# An antibody interface with a Streptomyces DUF6415 protein

Target sequence: MPTTETIEDLIEEGLRQGPVPSYVRVGQLNQAIRTEVARAIPLVTARAEHLPDTQRAEISAAIAAAERTLAGGLGDGLVSAVAHVQLLARHARTLRSYEPDAT

Starting antibody Fv, heavy (VH) and light (VL): VH: QVQLVQSGAEVKKPGASVKVSCRASGYTLSDDAISWVRQAPGQGLEWMGWIIFLTGGSDYSQKLQGRVTMTTDTSTNTVYMELRTLQSDDTAVYYCAREVHRFGSDHYYLYEHVWGQGTTVTVSS VL: DVVMTQSPLSLPVTLGQPASISCRSSQSLLFDDDSAFLNWFQQGPGQSPRRLIYKMSNRASGVPDRFSGSGSGTDFTLKISRVEAEDVGVYYCMQDLQEPLTFGGGTKVEIK

Backbone model:
Amino acid sequence: MPTTETIEDLIEEGLRQGPVPSYVRVGQLNQAIRTEVARAIPLVTARAEHLPDTQRAEISAAIAAAERTLAGGLGDGLVSAVAHVQLLARHARTLRSYEPDAT
Amino acid sequence: QVQLVQSGAEVKKPGASVKVSCRASGYTLSDDAISWVRQAPGQGLEWMGWIIFLTGGSDYSQKLQGRVTMTTDTSTNTVYMELRTLQSDDTAVYYCAREVHRFGSDHYYLYEHVWGQGTTVTVSS
Amino acid sequence: DVVMTQSPLSLPVTLGQPASISCRSSQSLLFDDDSAFLNWFQQGPGQSPRRLIYKMSNRASGVPDRFSGSGSGTDFTLKISRVEAEDVGVYYCMQDLQEPLTFGGGTKVEIK
């Protein structure tokens, strides 16, 4: 049976410290994780409207940081590309932690 | 003007540790990656690893795994590189260098590949 | 590890004349058909390195257009169309396709 990667697996790969994947793989992680961050933002925004001011401020800062990273790209070489994907993966993990309960 | 300013020269004995600082001046390091590169006397350049300023995410060259730690201090706009268990062949000039992300069209930023001035670390008995 | 081999080790040049430096990688640095993960750096005497070229042929910000890079998947060239006094120093190629990032041994450029 072919290996099926979950978005959780891809996020964990993007966060991993250690040998860097190929640039092709970095590009694949970029596409998948950007899509996940973009998906999570409106859900987390809607949830934040129902939370106390301190939690809402925390979430709003996380959304702003994620949107700043989404406005960028892979950059000029391997180091910038890996850094970009790692930032995306951290945003995805943070935003997913704020989502409404999921199965 | 954008600059990376490093801490001053260090003289260490074998087995000691050194911690070199790299502070950005003229801008905030935000989500930039900072690479560290060293150069032994009369030798070429050797990559050591990199760190993302905002998150602290990092990766180190396999040669130095276990001996190097890179950290950040967002309040002082500074990155640190610590090298432990120093030996004489760690004698080198240590450089920090910035990688700049390209933002989208409304946030386009000029590419600036900025290097610190270097920090000489001498390891001798 | 990707081994980067430069030639020549020393390159005496005449002001106003062209200069050319070669770099070879132990494996292909191609990302796609249009680019390779090959960089060029220049380190003047007593100075920090600065990046001249990234992705084989793109000049970094502030680098004069007398510098150009070209190559194939494993063979790369840095050219200076007309050497100026500030061009002295050691030139390094570097690959950033994969970790560890590796540099060539350097080419020392001196004015005759």

The target is a DUF6415 family natural product biosynthesis protein from Streptomyces albidoflavus, possibly just one domain of it. The heavy chain lies against a target helix running through V79, A83, Q86 and R90, and reaches the target loop around G18. The light chain meets target V20, Y23 and the loop from D76 into L78. Residues are numbered sequentially along each chain, not by an antibody scheme. All structures and binding effects here are computed rather than measured.

## The heavy-chain loops

Trial 1 combines heavy T55E and H113R. Heavy T55 rests against target R90, while H113 grazes target D76. Under this variant, interaction with the target is predicted to be essentially unaffected, so the start remains the running best. Heavy E55 forms a salt bridge with R90, and R113 makes no lasting contact. Light R51 pairs with target D76, but light D96 also comes near that acid, so repulsion may offset the gains.

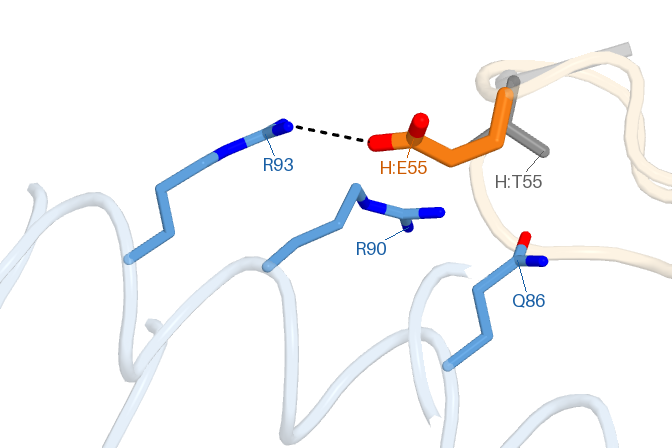
Heavy T55E near target Q86, R90 and R93, with the old binder laid onto the new pose; the old side chain is gray, the new one orange and the target blue. Dashes in these pictures mark polar contacts in a single prediction; the text goes by what most predictions agree on, which may be fewer bonds.

Trial 2 makes heavy D59L and R102I. Heavy D59 lies against target G18 and V20, and R102 shares a backbone hydrogen bond with target G73. The modelled interface is plausibly less stable, and both are dropped. The variant has no reliable pose, so contacts cannot show which mutation is responsible.

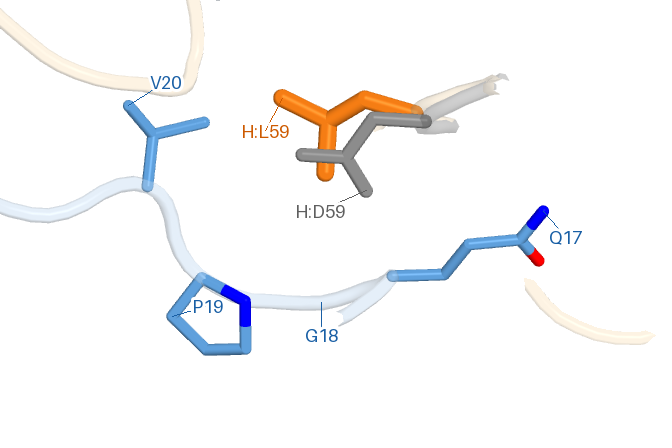
Heavy D59L near target Q17, G18, P19 and V20, with the variant laid onto the earlier design's pose.

Trial 3 introduces heavy E99N and L110Y. Heavy E99 presses on target V79, while L110 has no regular partner. The variant is predicted to bind more tightly and becomes the running best. Heavy N99 only brushes V79, Y110 finds no partner either, and light R51 gains a salt bridge with target D76. Removing a charge beside hydrophobic V79 may help, though neither mutation is tested alone.

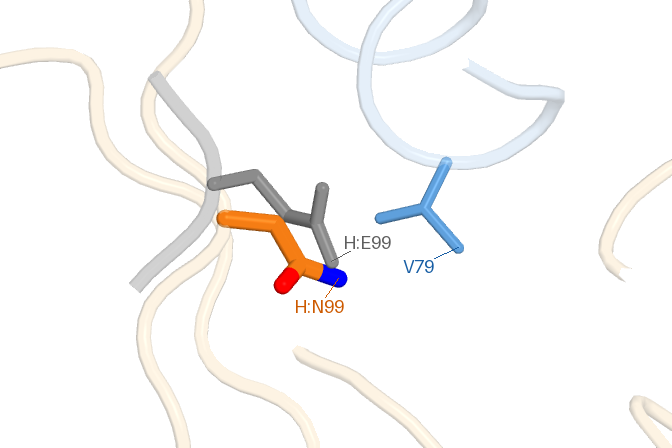
Heavy E99N beside target V79.

## Around target D76 and along CDR-H2

Trial 4 pairs light K55D with light D96I. Light K55 hydrogen-bonds to the backbone of target G75 and lies against D76; light D96 shares a backbone hydrogen bond with target L78. The pair renders the binder far less sticky in the prediction and is discarded. No dependable pose emerges. An added acid near target D76 could repel it, and a branched isoleucine might crowd the backbone pairing.

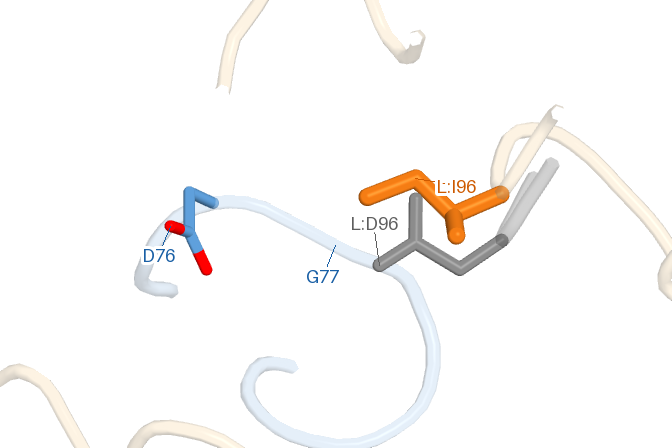
Light D96I near target D76 and G77.

Trial 5 is heavy G57A, at a glycine that just reaches target Q86. The computed effect on binding is detrimental, so glycine stays. Heavy A57 does contact target Q17, but a methyl group may cost backbone freedom without offering hydrogen bonds in return.

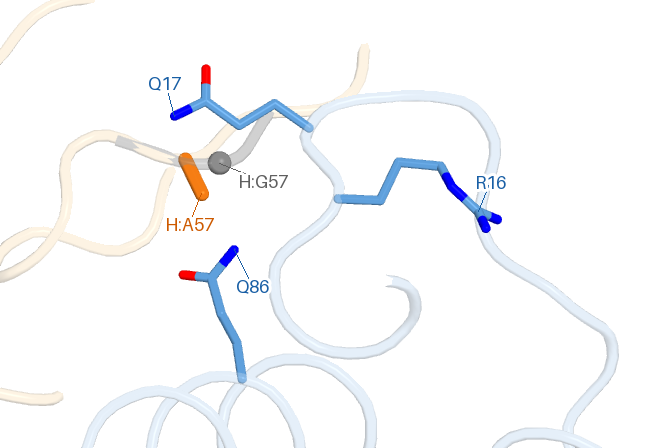
Heavy G57A among target R16, Q17 and Q86.

Trial 6 tests heavy T55E alone. In the running best, T55 hydrogen-bonds to target Q86 and rests on R90. Predicted affinity falls, and threonine is kept. Heavy E55 makes a backbone hydrogen bond with R90, without the salt bridge of trial 1, and heavy L54 loses target L87. Threonine's bond to Q86 seems worth more here than an inconsistent charge pair.

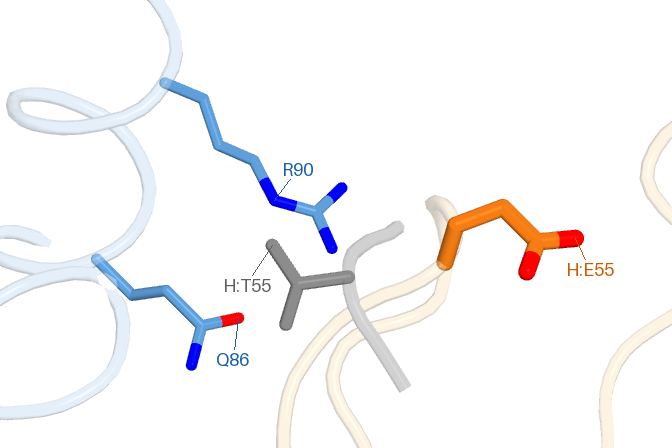
Heavy T55E beside target Q86 and R90.

Trial 7 combines heavy S58A with light D96I. Heavy S58 has a backbone hydrogen bond with target R16, and light D96 pairs with the backbone of target L78. Interaction is predicted to be strongly disfavoured, and neither is retained. Again the pose is unreliable. Light D96I is common to this trial and trial 4, making it the likely cause, although it is never isolated.

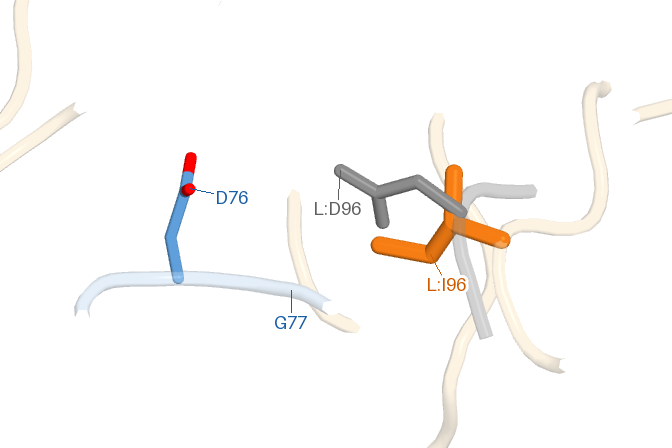
Light D96I beside target D76 and G77.

Trial 8 makes heavy F103Q and light E99F, whose original side chains contact target G75 and V20, respectively. The computed interface is plausibly less stable, so the running best stands. Heavy Q103 still meets G75, and light F99 spreads across target V20, L78 and V79. However, light D96 loses its backbone bond to L78, light F37 leaves target G77, and heavy L54 leaves target L87. The bulky ring may gain hydrophobic contact by displacing its neighbours.

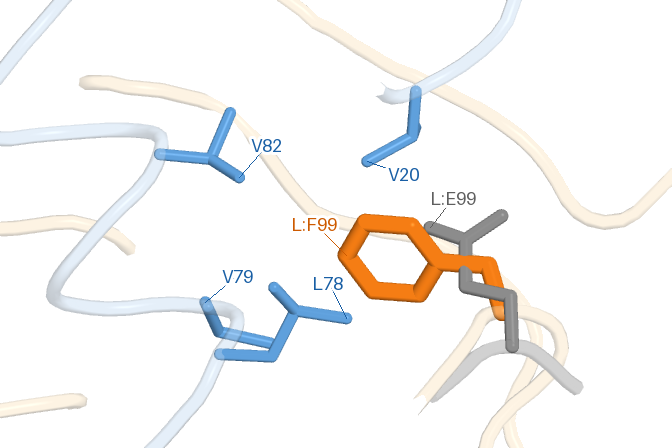
Light E99F among target V20, L78, V79 and V82.

Trial 9 is light Y54P, at a framework tyrosine lying against target D76. The model suggests this variant should bind less tightly, and it is set aside. Light P54 hardly reaches D76; proline probably supplies too little surface and may also distort the backbone.

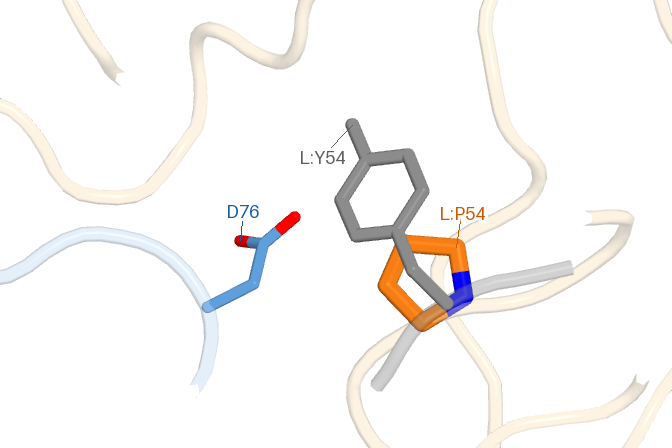
Light Y54P near target D76.

Trial 10 joins heavy S58I and light F37I. Heavy S58 has its backbone bond with target R16, and light F37 covers target Y23, D76 and G77. The modelled binder is about as sticky as before, and the pair is not adopted. Heavy I58 skims target Q17 and G18, light I37 keeps only Y23, and heavy I52 and H101 lose target Q86 and S80. Compensation may come from light K55 and L97, which now hydrogen-bond to Y23, and light D96, which settles against G77.

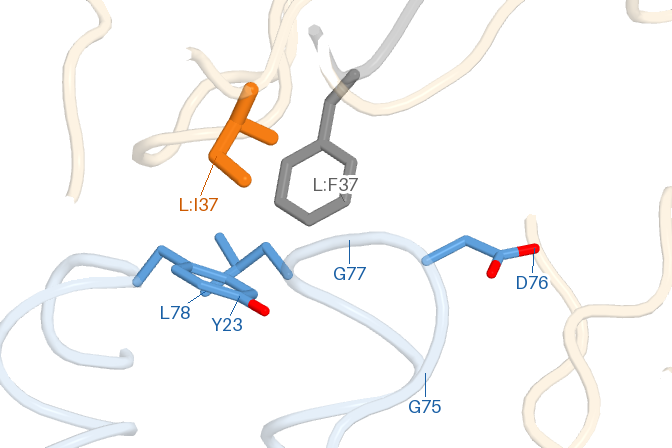
Light F37I near target Y23 and the stretch from G75 to L78.

Trial 11 is heavy G57R, again replacing the glycine at the edge of target Q86. The predicted effect on binding is favourable, giving a new running best. Heavy R57 hydrogen-bonds to the backbone of target R16 and G18 and lies along Q17 and Q86. Unlike alanine, arginine has the reach and the donors to engage this loop, which probably repays the loss of glycine. Elsewhere, heavy H101 leaves target S80, light L97 meets target Y23, and light D96 meets target G77 while approaching the like-charged D76.

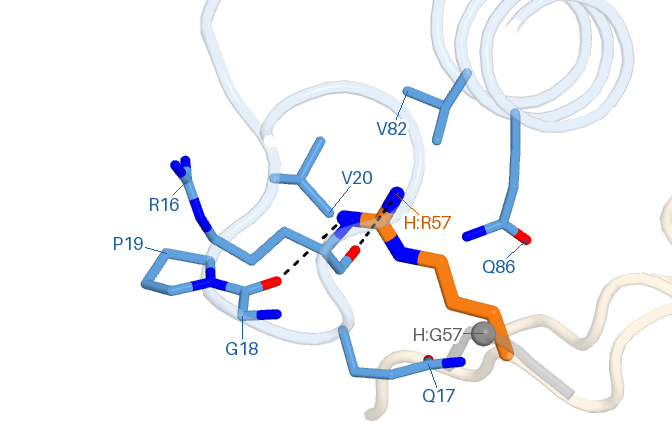
Heavy G57R near target R16 through V20, V82 and Q86.

## CDR-H3 and the neighbouring loops

Trial 12 makes heavy S58T and R102L. Heavy S58 now only grazes target Q17, as R102 does target G72 and G73. Computed affinity stays roughly level, and neither is carried forward. Heavy T58 hydrogen-bonds to Q17, while L102 has no persistent contact. These peripheral changes may be small or may cancel.

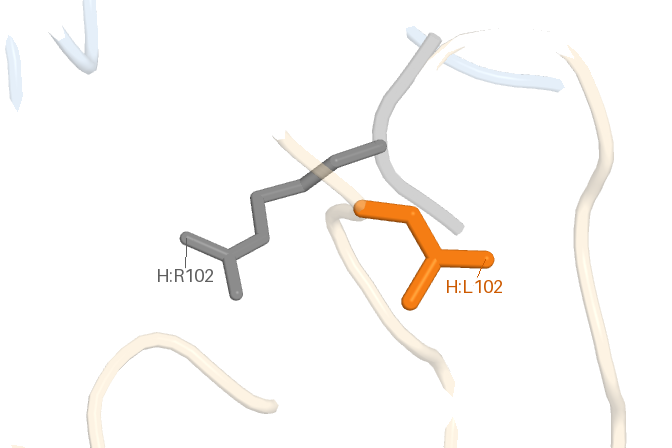
Heavy R102L, with the old binder laid onto the new pose and no target residue close enough to draw.

Trial 13 combines heavy S105Y and light D96N. Heavy S105 has no stable contact; light D96 touches target G77 and bonds to the L78 backbone, but sits near the negative D76. Interaction is predicted to be favoured, and this becomes the running best. Light N96 keeps the G77 and L78 contacts and adds a hydrogen bond to the D76 backbone. Heavy Y105 brushes target A71, light F31 gains target V24, and light Y54 loses D76. Trading repulsion for a hydrogen bond is a plausible explanation, but the two mutations share the credit.

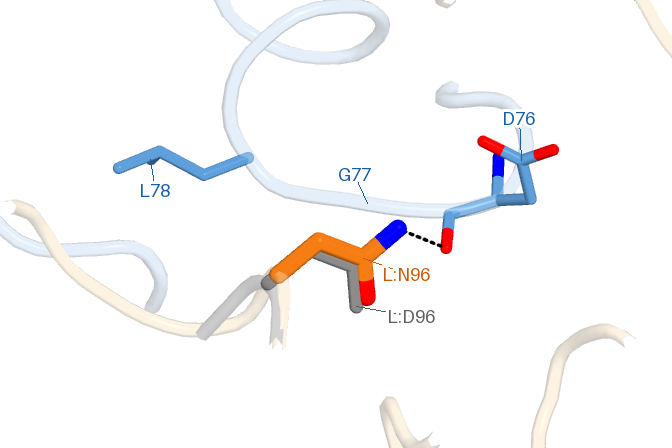
Light D96N beside target D76, G77 and L78.

Trial 14 is heavy V100P, at a valine resting on target S80. The modelled interface is plausibly as stable as before, and valine remains. Heavy P100 barely reaches S80, suggesting that this contact contributes little.

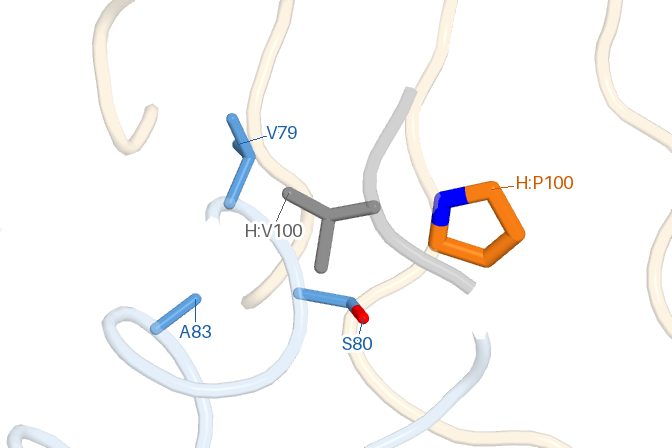
Heavy V100P near target V79, S80 and A83.

Trial 15 is heavy H101A, at a histidine that skims target G75, D76 and S80. By prediction, the variant should bind about as well as the running best, which is retained. Heavy A101 skims the same residues and target L74, while light F31 loses target V24. The histidine ring appears dispensable.

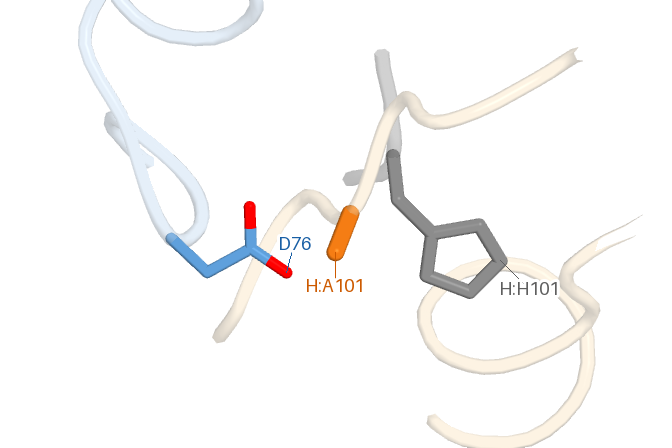
Heavy H101A near target D76.

Trial 16 pairs heavy F103P with light F31Y. Heavy F103 grazes target G72, and light F31 lies on target Y23 and V24. The binder is computed to be no more or less sticky, so neither is kept. Heavy P103 brushes target R68 and G72, and light Y31 holds only Y23. New contacts may balance the loss: heavy N99 hydrogen-bonds to target D76, and heavy Y111 meets target G75.

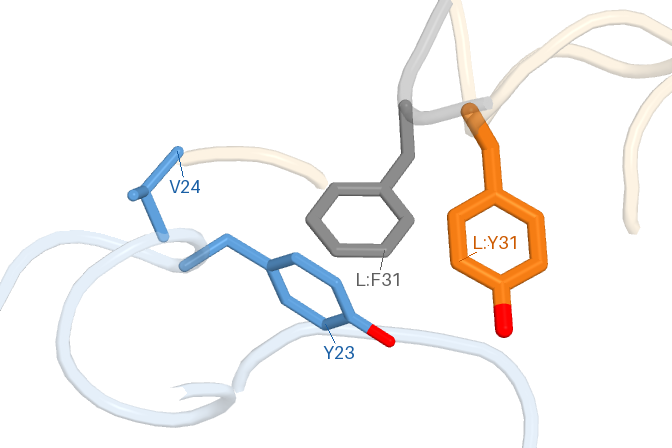
Light F31Y beside target Y23 and V24.

Trial 17 makes heavy A33Q and light N96D. Heavy A33 just reaches target V79, and light N96 engages target D76, G77 and L78. The predicted effect on binding is severely detrimental, and the pair is rejected. No trustworthy pose remains. Glutamine may crowd V79 while the restored acid repels D76.

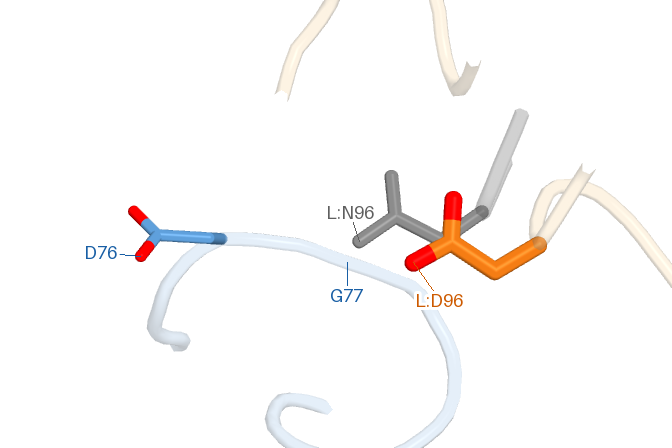
Light N96D near target D76 and G77.

Trial 18 combines light K55V with light N96D. Light K55 bonds to the target G75 backbone and touches D76, and N96 has the contacts just described. Predicted affinity stays about level, leaving the running best unchanged. Light V55 still touches D76; light D96 keeps its bond to target L78 but again faces a like charge. Heavy L54 loses target R90, and light F31 loses target V24. The contacts do not explain this tolerance. It points toward heavy A33Q in trial 17 and cautions against crediting asparagine alone in trial 13.

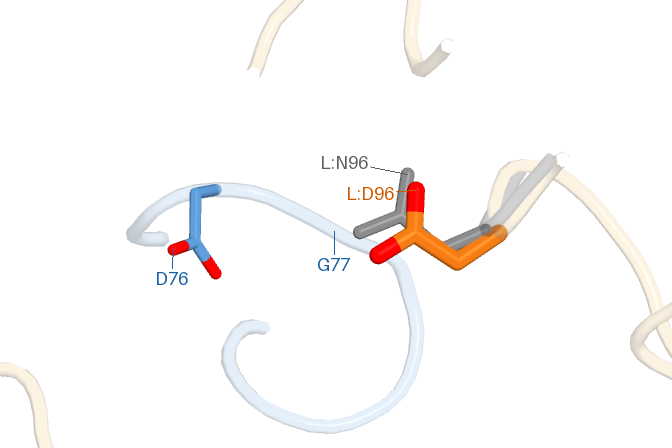
Light N96D beside target D76 and G77.

## The interface as a whole

The best design comes from trial 13 and carries heavy E99N, L110Y, G57R and S105Y with light D96N. It is predicted to bind far better than the start, with a confidently modelled interface.

Its sequence: VH: QVQLVQSGAEVKKPGASVKVSCRASGYTLSDDAISWVRQAPGQGLEWMGWIIFLTGRSDYSQKLQGRVTMTTDTSTNTVYMELRTLQSDDTAVYYCARNVHRFGYDHYYYYEHVWGQGTTVTVSS VL: DVVMTQSPLSLPVTLGQPASISCRSSQSLLFDDDSAFLNWFQQGPGQSPRRLIYKMSNRASGVPDRFSGSGSGTDFTLKISRVEAEDVGVYYCMQNLQEPLTFGGGTKVEIK

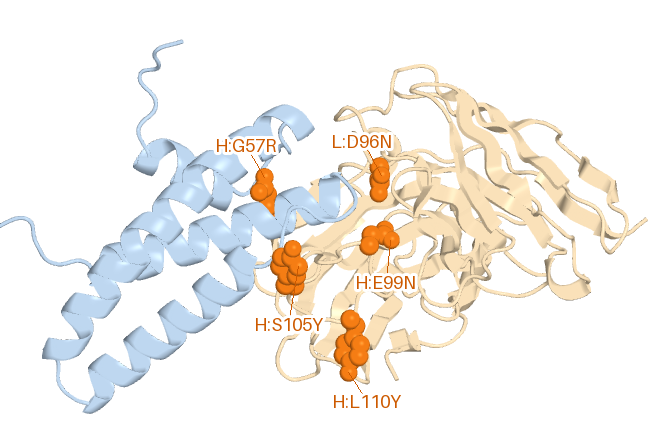
The whole final complex, with the target pale blue, the binder pale orange and side chains that differ from the start as orange spheres.

The predictions favour a long hydrogen-bond donor at heavy 57 to reach the target loop around R16 and Q17; this is the only gain traced to a single mutation. Along the target helix, they favour threonine at heavy 55 for Q86 and R90, with heavy W50 and I52 retained over the hydrophobic V79, V82 and A83.

Around target D76, the favoured arrangement has light R51 supplying a positive charge and a small polar residue at light 96 keeping the backbone bond to L78. Light F31, F37 and L97 provide hydrophobic cover for target Y23. Heavy 100 and 101 appear tolerant.

The predictions argue against heavy G57A, heavy T55E alone and light Y54P. Less certainly, since each came with another mutation, they also discourage isoleucine at light 96, an acid at light 55, a bulky ring at light 99 and glutamine at heavy 33.